Antibody variants against an Algibacter acyl carrier protein

The most distinctive residue of the site was the serine of the Asp-Ser-Leu motif, where acyl carrier proteins typically carry their phosphopantetheine arm. The target was an Algibacter acyl carrier protein, possibly just one domain of it, and the binder was an antibody Fv. Every structure and every verdict on binding here came from computation, and none was measured.

Target sequence: MNDIILKYIKEDLLNNEIEDDFDDSEDLLGGGILDSLGMVQLIAFVENEFKIQVGPEDMIIENFMTVGHIVNYIKGK

Starting design: VH: EVQLVESGAEVKKPGSSVKVSCKASGGTHIHYQDSWVRQAPGQGLEWMGGIVPVFDAANYAQKFQGRVTITADRSTSTVYMELSGLRSEDTAVYYCARLQITHDSIYIYLWGRGTLVTVSS VL: QSVLTQPPSASGTPGQRVTISCSGSSSIFERNFVYWYQQLPGTAPKLLIYRDNERASGVPDRFSGSKSGTSASLAISGLRSEDEADYYCATFLRGTREYVFGGGTKLTVL

In silico complex, binder last:
Amino acid sequence: MNDIILKYIKEDLLNNEIEDDFDDSEDLLGGGILDSLGMVQLIAFVENEFKIQVGPEDMIIENFMTVGHIVNYIKGK
Amino acid sequence: EVQLVESGAEVKKPGSSVKVSCKASGGTHIHYQDSWVRQAPGQGLEWMGGIVPVFDAANYAQKFQGRVTITADRSTSTVYMELSGLRSEDTAVYYCARLQITHDSIYIYLWGRGTLVTVSS
Amino acid sequence: QSVLTQPPSASGTPGQRVTISCSGSSSIFERNFVYWYQQLPGTAPKLLIYRDNERASGVPDRFSGSKSGTSASLAISGLRSEDEADYYCATFLRGTREYVFGGGTKLTVL
Repeated sequence: MNDIILKYIKEDLLNNEIEDDFDDSEDLLGGGILDSLGMVQLIAFVENEFKIQVGPEDMIIENFMTVGHIVNYIKGK
Repeated sequence: EVQLVESGAEVKKPGSSVKVSCKASGGTHIHYQDSWVRQAPGQGLEWMGGIVPVFDAANYAQKFQGRVTITADRSTSTVYMELSGLRSEDTAVYYCARLQITHDSIYIYLWGRGTLVTVSS
Repeated sequence: QSVLTQPPSASGTPGQRVTISCSGSSSIFERNFVYWYQQLPGTAPKLLIYRDNERASGVPDRFSGSKSGTSASLAISGLRSEDEADYYCATFLRGTREYVFGGGTKLTVL
């Protein structure tokens, strides 16, 4: 799961144009890796890739702040 | 099911600012950005920028960077667009528009009726 | 400067097929879907086509989209007077992260 999500972020959302590499502990929005539109694209990717639905009550930064948080969210589904 | 309703038409003087609101009503939807698109009389469509309300963060078209501010009030389901330093060429119909966001596509599935902002001296 | 270029006008007679083009770079079209919007006179735009060639809900099958190389096309077969409108192509640019429209094409049904 981790490598799949990181690959999507780096290739599709960042267009392979990252200046510094990052791992599954980096704050995606707060650290400036993604803008808010990119965060929604990522959530939509996670839903499609892992066959889950994110309800409105789960659309909070605490669930999606890092790739690690996203993996934990998926596992709890 | 969701409807977007912009605030009423306005007449403004050059050099001033305008703030247009867009209230969303009906339905629920979570994978969206609320955006502003303008259309000058007899001209095409221009995307100005948008905001994802749950993350309270906006994106702007380069052309409008520094002149436009988009904000959201989640308690009232309302999005605002403020355009400063108005000029006569800013006379346009301003649409609020909701973008559907999927893993691979971004498109406007919902448009407001538009509101006319006229910049005249 | 428009990233997407459309002819300013097109015309056809009822029952004919008309095609509206949208030109862009191959690097844009390889990585990004094209969307089409119809704007009837005096109204807000509405979505016709998404993901290059998929019709939005309620859009008749006489509307179709295609894309190849540096060009995208909207085709309208069995042309009707109610198809008289402005048509816009659009895409989301991954690099600049902006939604962009073509200049629009005014379709006249003669």

Numbering ran sequentially along each chain, without an antibody numbering scheme. In the starting model, heavy-chain CDR-H2 covered the target's motif serine, Ser36, and a hydrophobic patch including Met39, Val40 and Met59. CDR-H3 ran from target Leu37 and Gln41 toward Tyr8 and Phe45, while the light chain approached target Asn15 and Asp35. Each variant was built on, and compared with, the best design so far, the incumbent.

Variant 1. Heavy-chain isoleucine 106 to tryptophan, in CDR-H3, was expected to hurt binding. Isoleucine had packed against target Leu37 and Gln41, whereas tryptophan kept only Leu37, and CDR-H2 lost contacts with target Ser36. The large indole probably fitted poorly and shifted the neighboring loops.

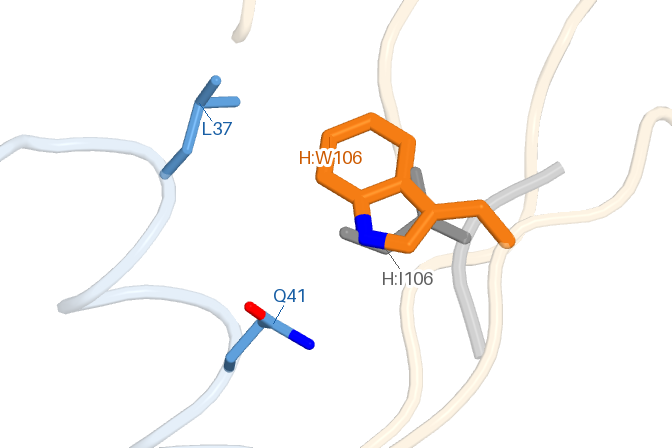
Heavy-chain isoleucine 106 to tryptophan beside target Leu37 and Gln41, with the old side chain gray, the new one orange and target residues blue. Here and below, any dashes link polar atoms that lie close in one sampled model; a bond that most other predictions lack is treated as absent in the text.

Variant 2. Heavy-chain alanine 58 to valine, isoleucine 101 to leucine and threonine 102 to serine, with light-chain arginine 31 to histidine, were together expected to hurt. In CDR-H3, Leu101 held target Leu37 and Val40 but let go of Gln41, to which Ser102 gained a backbone hydrogen bond. Light-chain His31 lacked arginine's hydrogen bond to target Asn15, and heavy-chain Val58 made no lasting contact. No single substitution could be blamed.

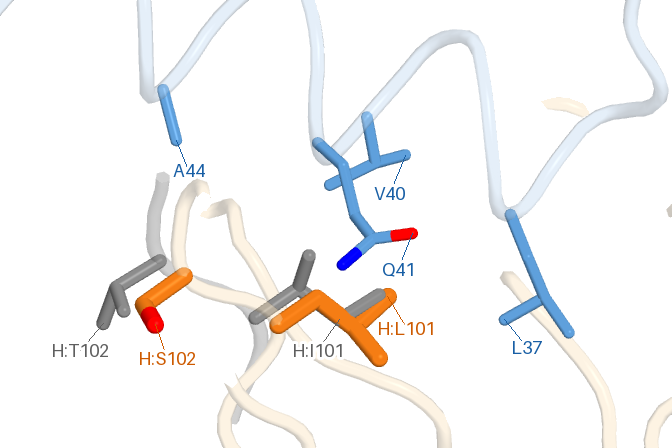
Heavy-chain isoleucine 101 to leucine and threonine 102 to serine, with target Leu37, Val40, Gln41 and Ala44.

Variant 3. Pairing heavy-chain isoleucine 101 to valine with light-chain arginine 97 to tryptophan left predicted binding about the same. The shorter valine no longer reached target Leu37. In CDR-L3, tryptophan gave up a salt bridge to target Asp35 and a hydrogen bond to Gln41, but lay against Leu13, Asp35, Leu37 and Gly38. That broader packing may have offset the losses.

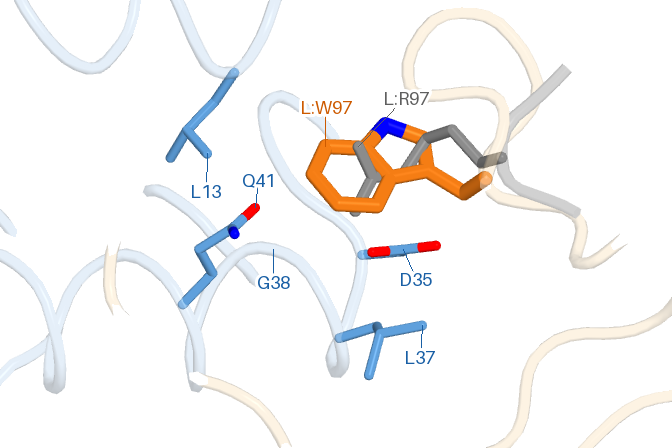
Light-chain arginine 97 to tryptophan, with target Leu13, Asp35, Leu37, Gly38 and Gln41.

Variant 4. Heavy-chain valine 52 to tyrosine, in CDR-H2, was expected to make little difference. The ring settled on target Leu37 in place of valine's Ser36 and Val40. Nearby heavy-chain residues gained some contacts and lost others, suggesting a rearrangement with no net benefit.

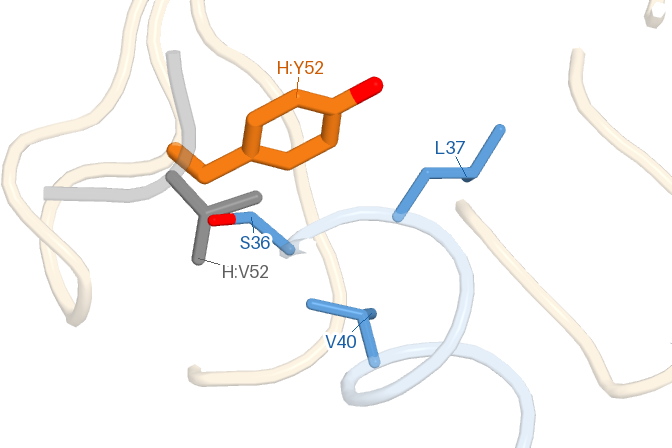
Heavy-chain valine 52 to tyrosine, with target Ser36, Leu37 and Val40.

Variant 5. Light-chain arginine 31 to alanine plus phenylalanine 92 to valine was expected to hurt. Neither smaller side chain held on to the target, so the CDR-L1 hydrogen bond to Asn15 and the CDR-L3 ring's contact with Leu37 disappeared. Light-chain Arg97 picked up packing on target Leu37 and Gly38, apparently too little to compensate.

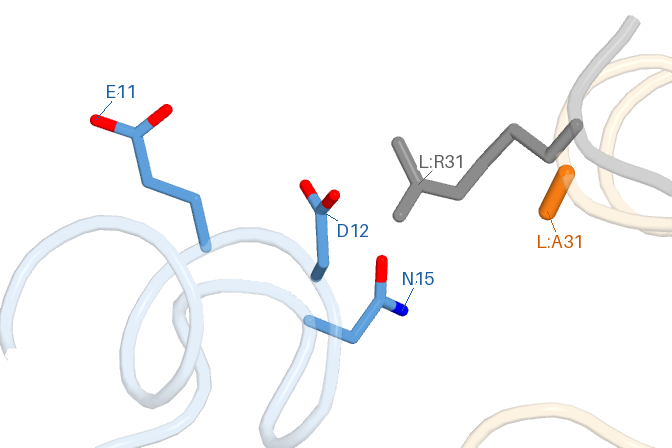
Light-chain arginine 31 to alanine, near target Glu11, Asp12 and Asn15.

Variant 6. With light-chain arginine 97 to tyrosine alone, the prediction barely moved. Tyrosine rested on target Asp35 and Leu37, without the salt bridge or the hydrogen bond to Gln41. As in variant 3, an aromatic face seemed able to stand in for the charge.

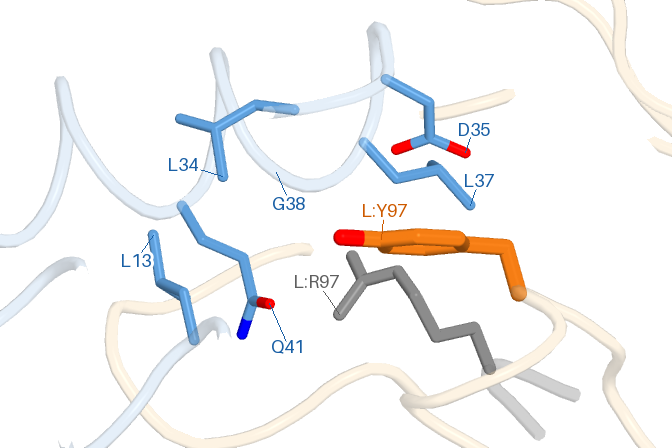
Light-chain arginine 97 to tyrosine, with target residues including Asp35, Leu37 and Gln41.

Variant 7. Heavy-chain tyrosine 32 to histidine and isoleucine 106 to glutamine were expected to hurt badly. Tyr32, in CDR-H1, had only grazed target Val40, but in this variant its neighbor His31 came off target Val40 and Ala44. Gln106 left target Leu37 and scarcely reached Gln41. A polar amide plausibly suited that leucine surface poorly, although a disturbed CDR-H1 could also have contributed.

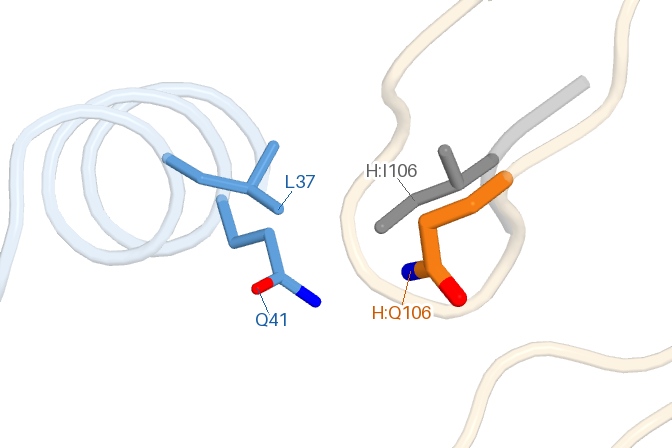
Heavy-chain isoleucine 106 to glutamine, with target Leu37 and Gln41.

Variant 8. Heavy-chain valine 54 to proline and histidine 103 to lysine were expected to help. In CDR-H2, proline packed on target Met59, which valine had only brushed. In CDR-H3, lysine kept the backbone hydrogen bond to target Tyr8 and the contact with Phe45, and traded packing on Asn48 for Tyr8. Either gain in nonpolar contact could have mattered, and both substitutions entered the incumbent.

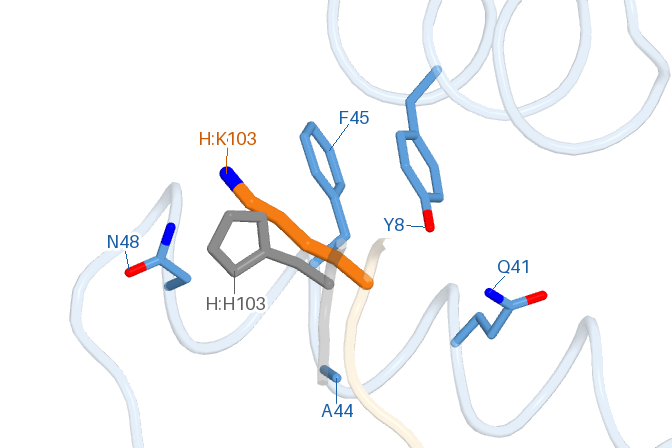
Heavy-chain histidine 103 to lysine, with target Tyr8, Gln41, Ala44, Phe45 and Asn48.

Variant 9. Heavy-chain lysine 103 to proline was expected to help further. Proline retained lysine's contacts with target Tyr8 and Phe45, and added packing on Ala44 and a backbone hydrogen bond to Gln41. Its compact ring probably fitted this helical face while holding the loop in shape. It was carried forward, even though light-chain Arg31 lost its hydrogen bond to target Asn15 in this model.

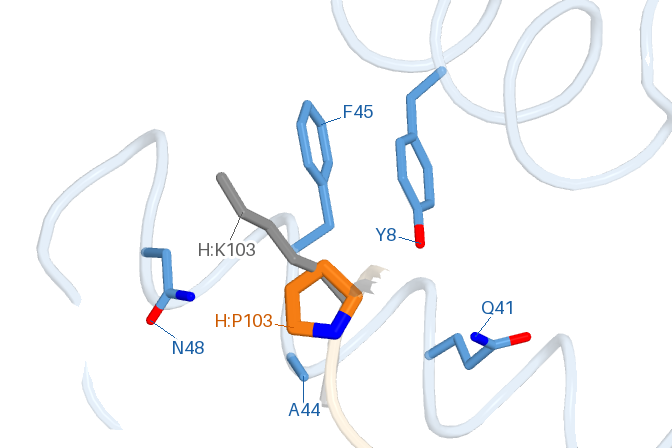
Heavy-chain lysine 103 to proline, with target Tyr8, Gln41, Ala44, Phe45 and Asn48.

Variant 10. Heavy-chain tyrosine 32 to phenylalanine with light-chain arginine 94 to glutamate was expected neither to help nor to hurt. Phenylalanine skimmed target Val40 as tyrosine had. Glutamate, in CDR-L3, dropped arginine's hydrogen bond to the backbone of target Asp12, which suggested that this peripheral bond contributed little.

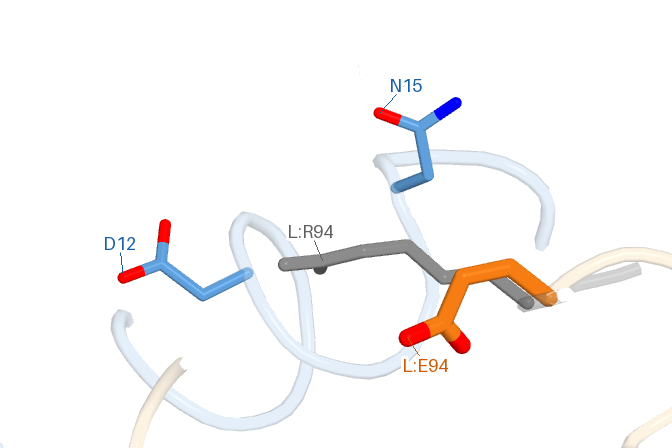
Light-chain arginine 94 to glutamate, with target Asp12 and Asn15.

Variant 11. Light-chain glycine 95 to serine left the prediction essentially unchanged. Neither residue engaged the target from this CDR-L3 position, and a new hydrogen bond from light-chain Arg94 to target Asn15 brought no evident benefit.

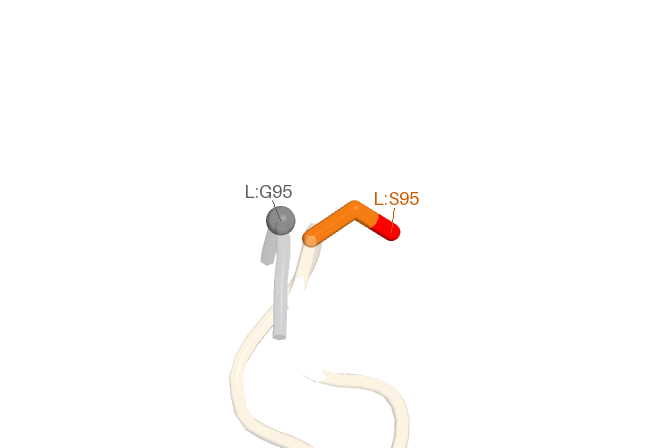
Light-chain glycine 95 to serine, with no target residue near enough to be drawn.

Variant 12. Heavy-chain proline 103 to alanine and isoleucine 106 to methionine, with light-chain phenylalanine 92 to leucine and arginine 97 to tyrosine, were expected to hurt a great deal. Heavy-chain Ala103 lost target Ala44 and the bond to Gln41, and Met106 also lost Gln41. Light-chain Leu92 fell away from target Leu37, while Tyr97 exchanged the Asp35 salt bridge for packing. Since that tyrosine had been tolerated earlier, the loosened CDR-H3 was a plausible cause, though it was not tested separately.

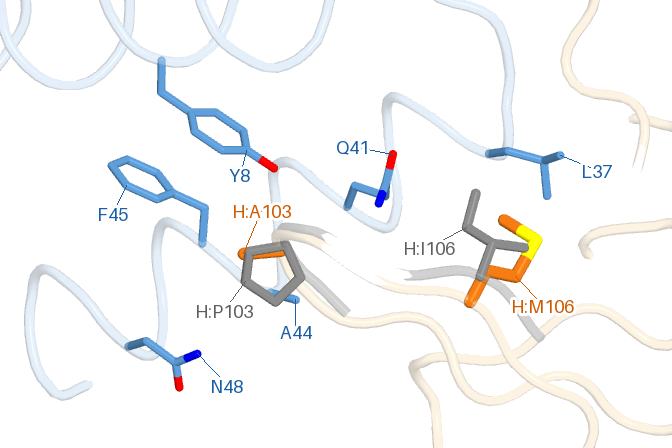
Heavy-chain proline 103 to alanine and isoleucine 106 to methionine, with target residues including Tyr8, Leu37, Gln41 and Ala44.

Variant 13. Heavy-chain alanine 57 to glutamine and glutamine 100 to asparagine, with light-chain arginine 94 to asparagine and glycine 95 to serine, were expected to help. In CDR-H2, Gln57 kept alanine's backbone hydrogen bond to target Ser36, packed on that serine and bonded to its backbone. Heavy-chain Asn59 also gained a hydrogen bond to it. Heavy-chain Asn100 and light-chain Ser95 made no stable contact, and light-chain Asn94 gave up target Asp12 and only grazed Leu13. The polar contacts around target Ser36 offered the likeliest explanation, but no variant isolated them. All four substitutions joined the incumbent.

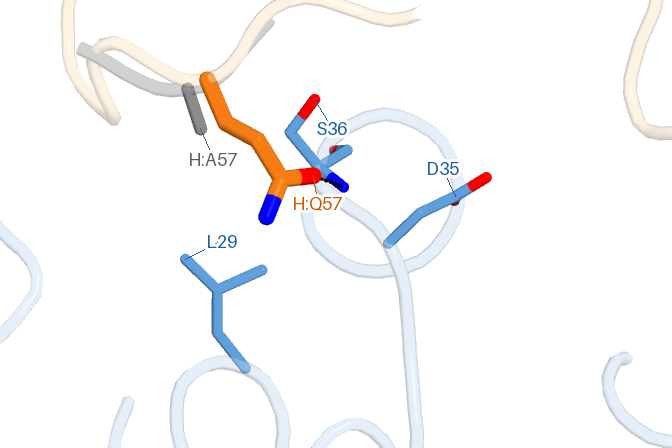
Heavy-chain alanine 57 to glutamine, with target Leu29, Asp35 and Ser36.

Variant 14. Heavy-chain histidine 31 to asparagine, in CDR-H1, had no appreciable predicted effect. Asparagine preserved the packing on target Val40 and Ala44 but not the hydrogen bond to Glu47, so that bond appeared dispensable.

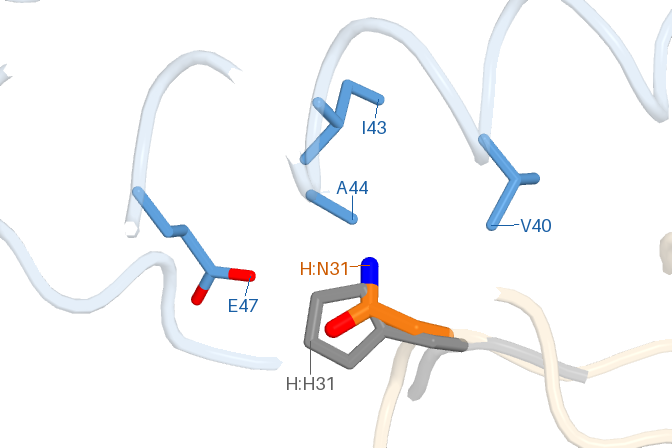
Heavy-chain histidine 31 to asparagine, with target Val40, Ile43, Ala44 and Glu47.

Variant 15. Heavy-chain valine 52 to phenylalanine, threonine 102 to alanine, aspartate 104 to glutamate and serine 105 to glutamate were expected to hurt. Phe52 moved from target Ser36 toward Met59 while keeping Val40. Ala102 lost the backbone hydrogen bond to target Gln41, Glu104 came close to the like-charged target Asp12, and Glu105 found no partner. Charge repulsion and a weaker hold on Gln41 were both possible causes.

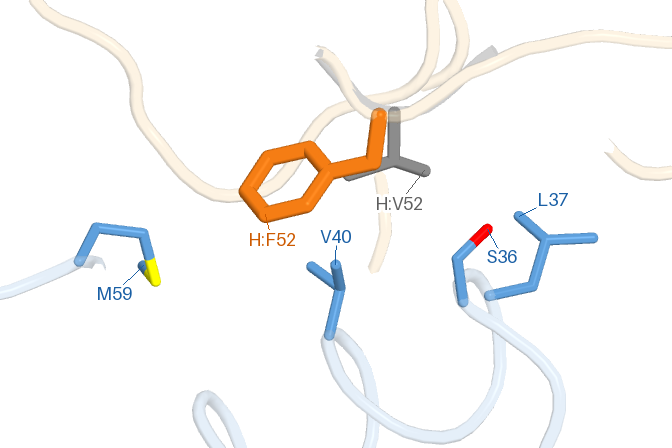
Heavy-chain valine 52 to phenylalanine, with target Ser36, Leu37, Val40 and Met59.

Variant 16. Heavy-chain proline 54 to valine, glutamine 57 to alanine, asparagine 100 to glutamine and proline 103 to histidine restored the starting heavy chain and were expected to hurt severely. Val54 still packed on target Met59 and Gln100 stayed out of contact, but Ala57 kept only its backbone bond to target Ser36. His103 lost packing on target Tyr8 and Ala44, and both it and Thr102 lost their bonds to target Gln41. This supported the accumulated heavy-chain substitutions as a group.

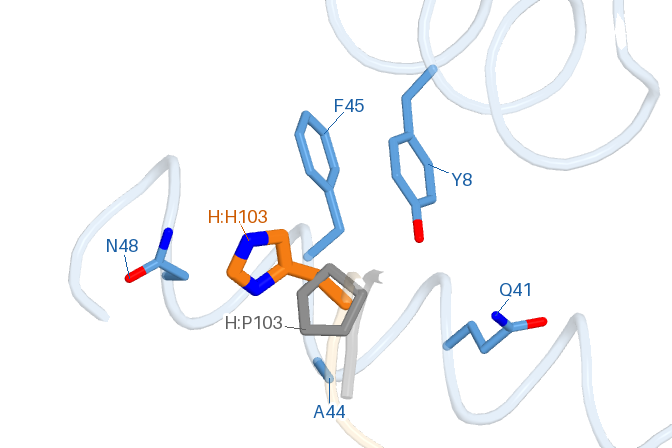
Heavy-chain proline 103 to histidine, with target Tyr8, Gln41, Ala44, Phe45 and Asn48.

Variant 17. Heavy-chain proline 54 to tryptophan with light-chain phenylalanine 92 to aspartate came out about level with the incumbent in predicted binding. Tryptophan covered target Pro56 as well as Met59. Aspartate abandoned target Leu37, but heavy-chain Val52 and light-chain Arg97 moved onto it, perhaps making up the loss.

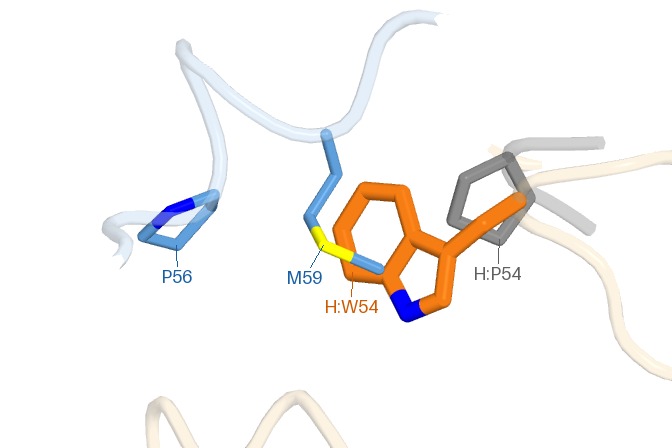
Heavy-chain proline 54 to tryptophan, with target Pro56 and Met59.

Variant 18. Light-chain phenylalanine 92 to leucine was expected to change little. Leucine did not hold target Leu37, and light-chain Arg97 again filled in. As in variant 17, the heavy-chain Gln57 backbone bond and Asn59 bond to target Ser36 vanished without a net penalty, a caution against crediting them individually.

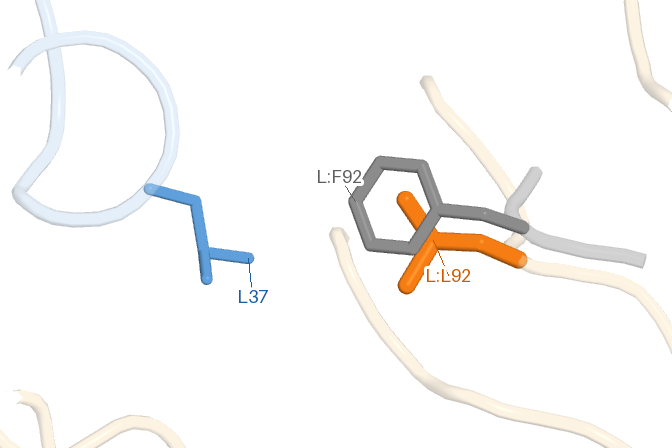
Light-chain phenylalanine 92 to leucine, with target Leu37.

The best design overall was variant 13, which had a confidently modelled interface and was predicted to bind far better than the start. It carried heavy-chain Pro54, Gln57, Asn100 and Pro103, and light-chain Asn94 and Ser95.

Final design: VH: EVQLVESGAEVKKPGSSVKVSCKASGGTHIHYQDSWVRQAPGQGLEWMGGIVPPFDQANYAQKFQGRVTITADRSTSTVYMELSGLRSEDTAVYYCARLNITPDSIYIYLWGRGTLVTVSS VL: QSVLTQPPSASGTPGQRVTISCSGSSSIFERNFVYWYQQLPGTAPKLLIYRDNERASGVPDRFSGSKSGTSASLAISGLRSEDEADYYCATFLNSTREYVFGGGTKLTVL

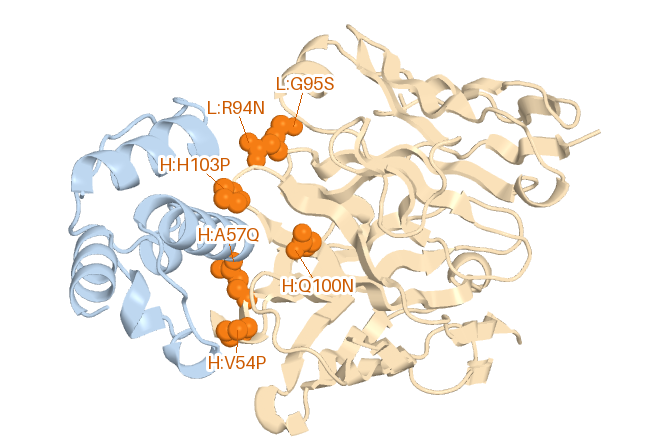
The final complex, with the target pale blue, the binder pale orange and side chains that differ from the start as orange spheres.

The predictions favored a binder led by the heavy chain and fitted closely to the target's helices. The clearest preference was proline at heavy-chain 103, against target Tyr8, Ala44 and Phase45's ring, with backbone bonds from positions 102 and 103 to target Gln41. Isoleucine suited heavy-chain 101 and 106, by target Leu37 and Gln41, although valine passed at 101 in combination. Heavy-chain Phe55 sat on target Met39, Val40, Ile43, Met59 and Ile61, with Ile30 beside it on Val54, Pro56 and Met59; neither was varied, so their importance rested on contacts alone. A nonpolar residue at heavy-chain 54 suited target Met59, and glutamine at 57 appeared to suit target Ser36.

The predictions were more permissive at light-chain 92, 94, 95 and 97, and did not require the salt bridge to target Asp35. They argued against bulky or polar replacements at heavy-chain 106 and against giving up proline at 103. On evidence from combined substitutions only, they also disfavored shrinking light-chain 31 and 92 together and extending negative charge toward target Asp12.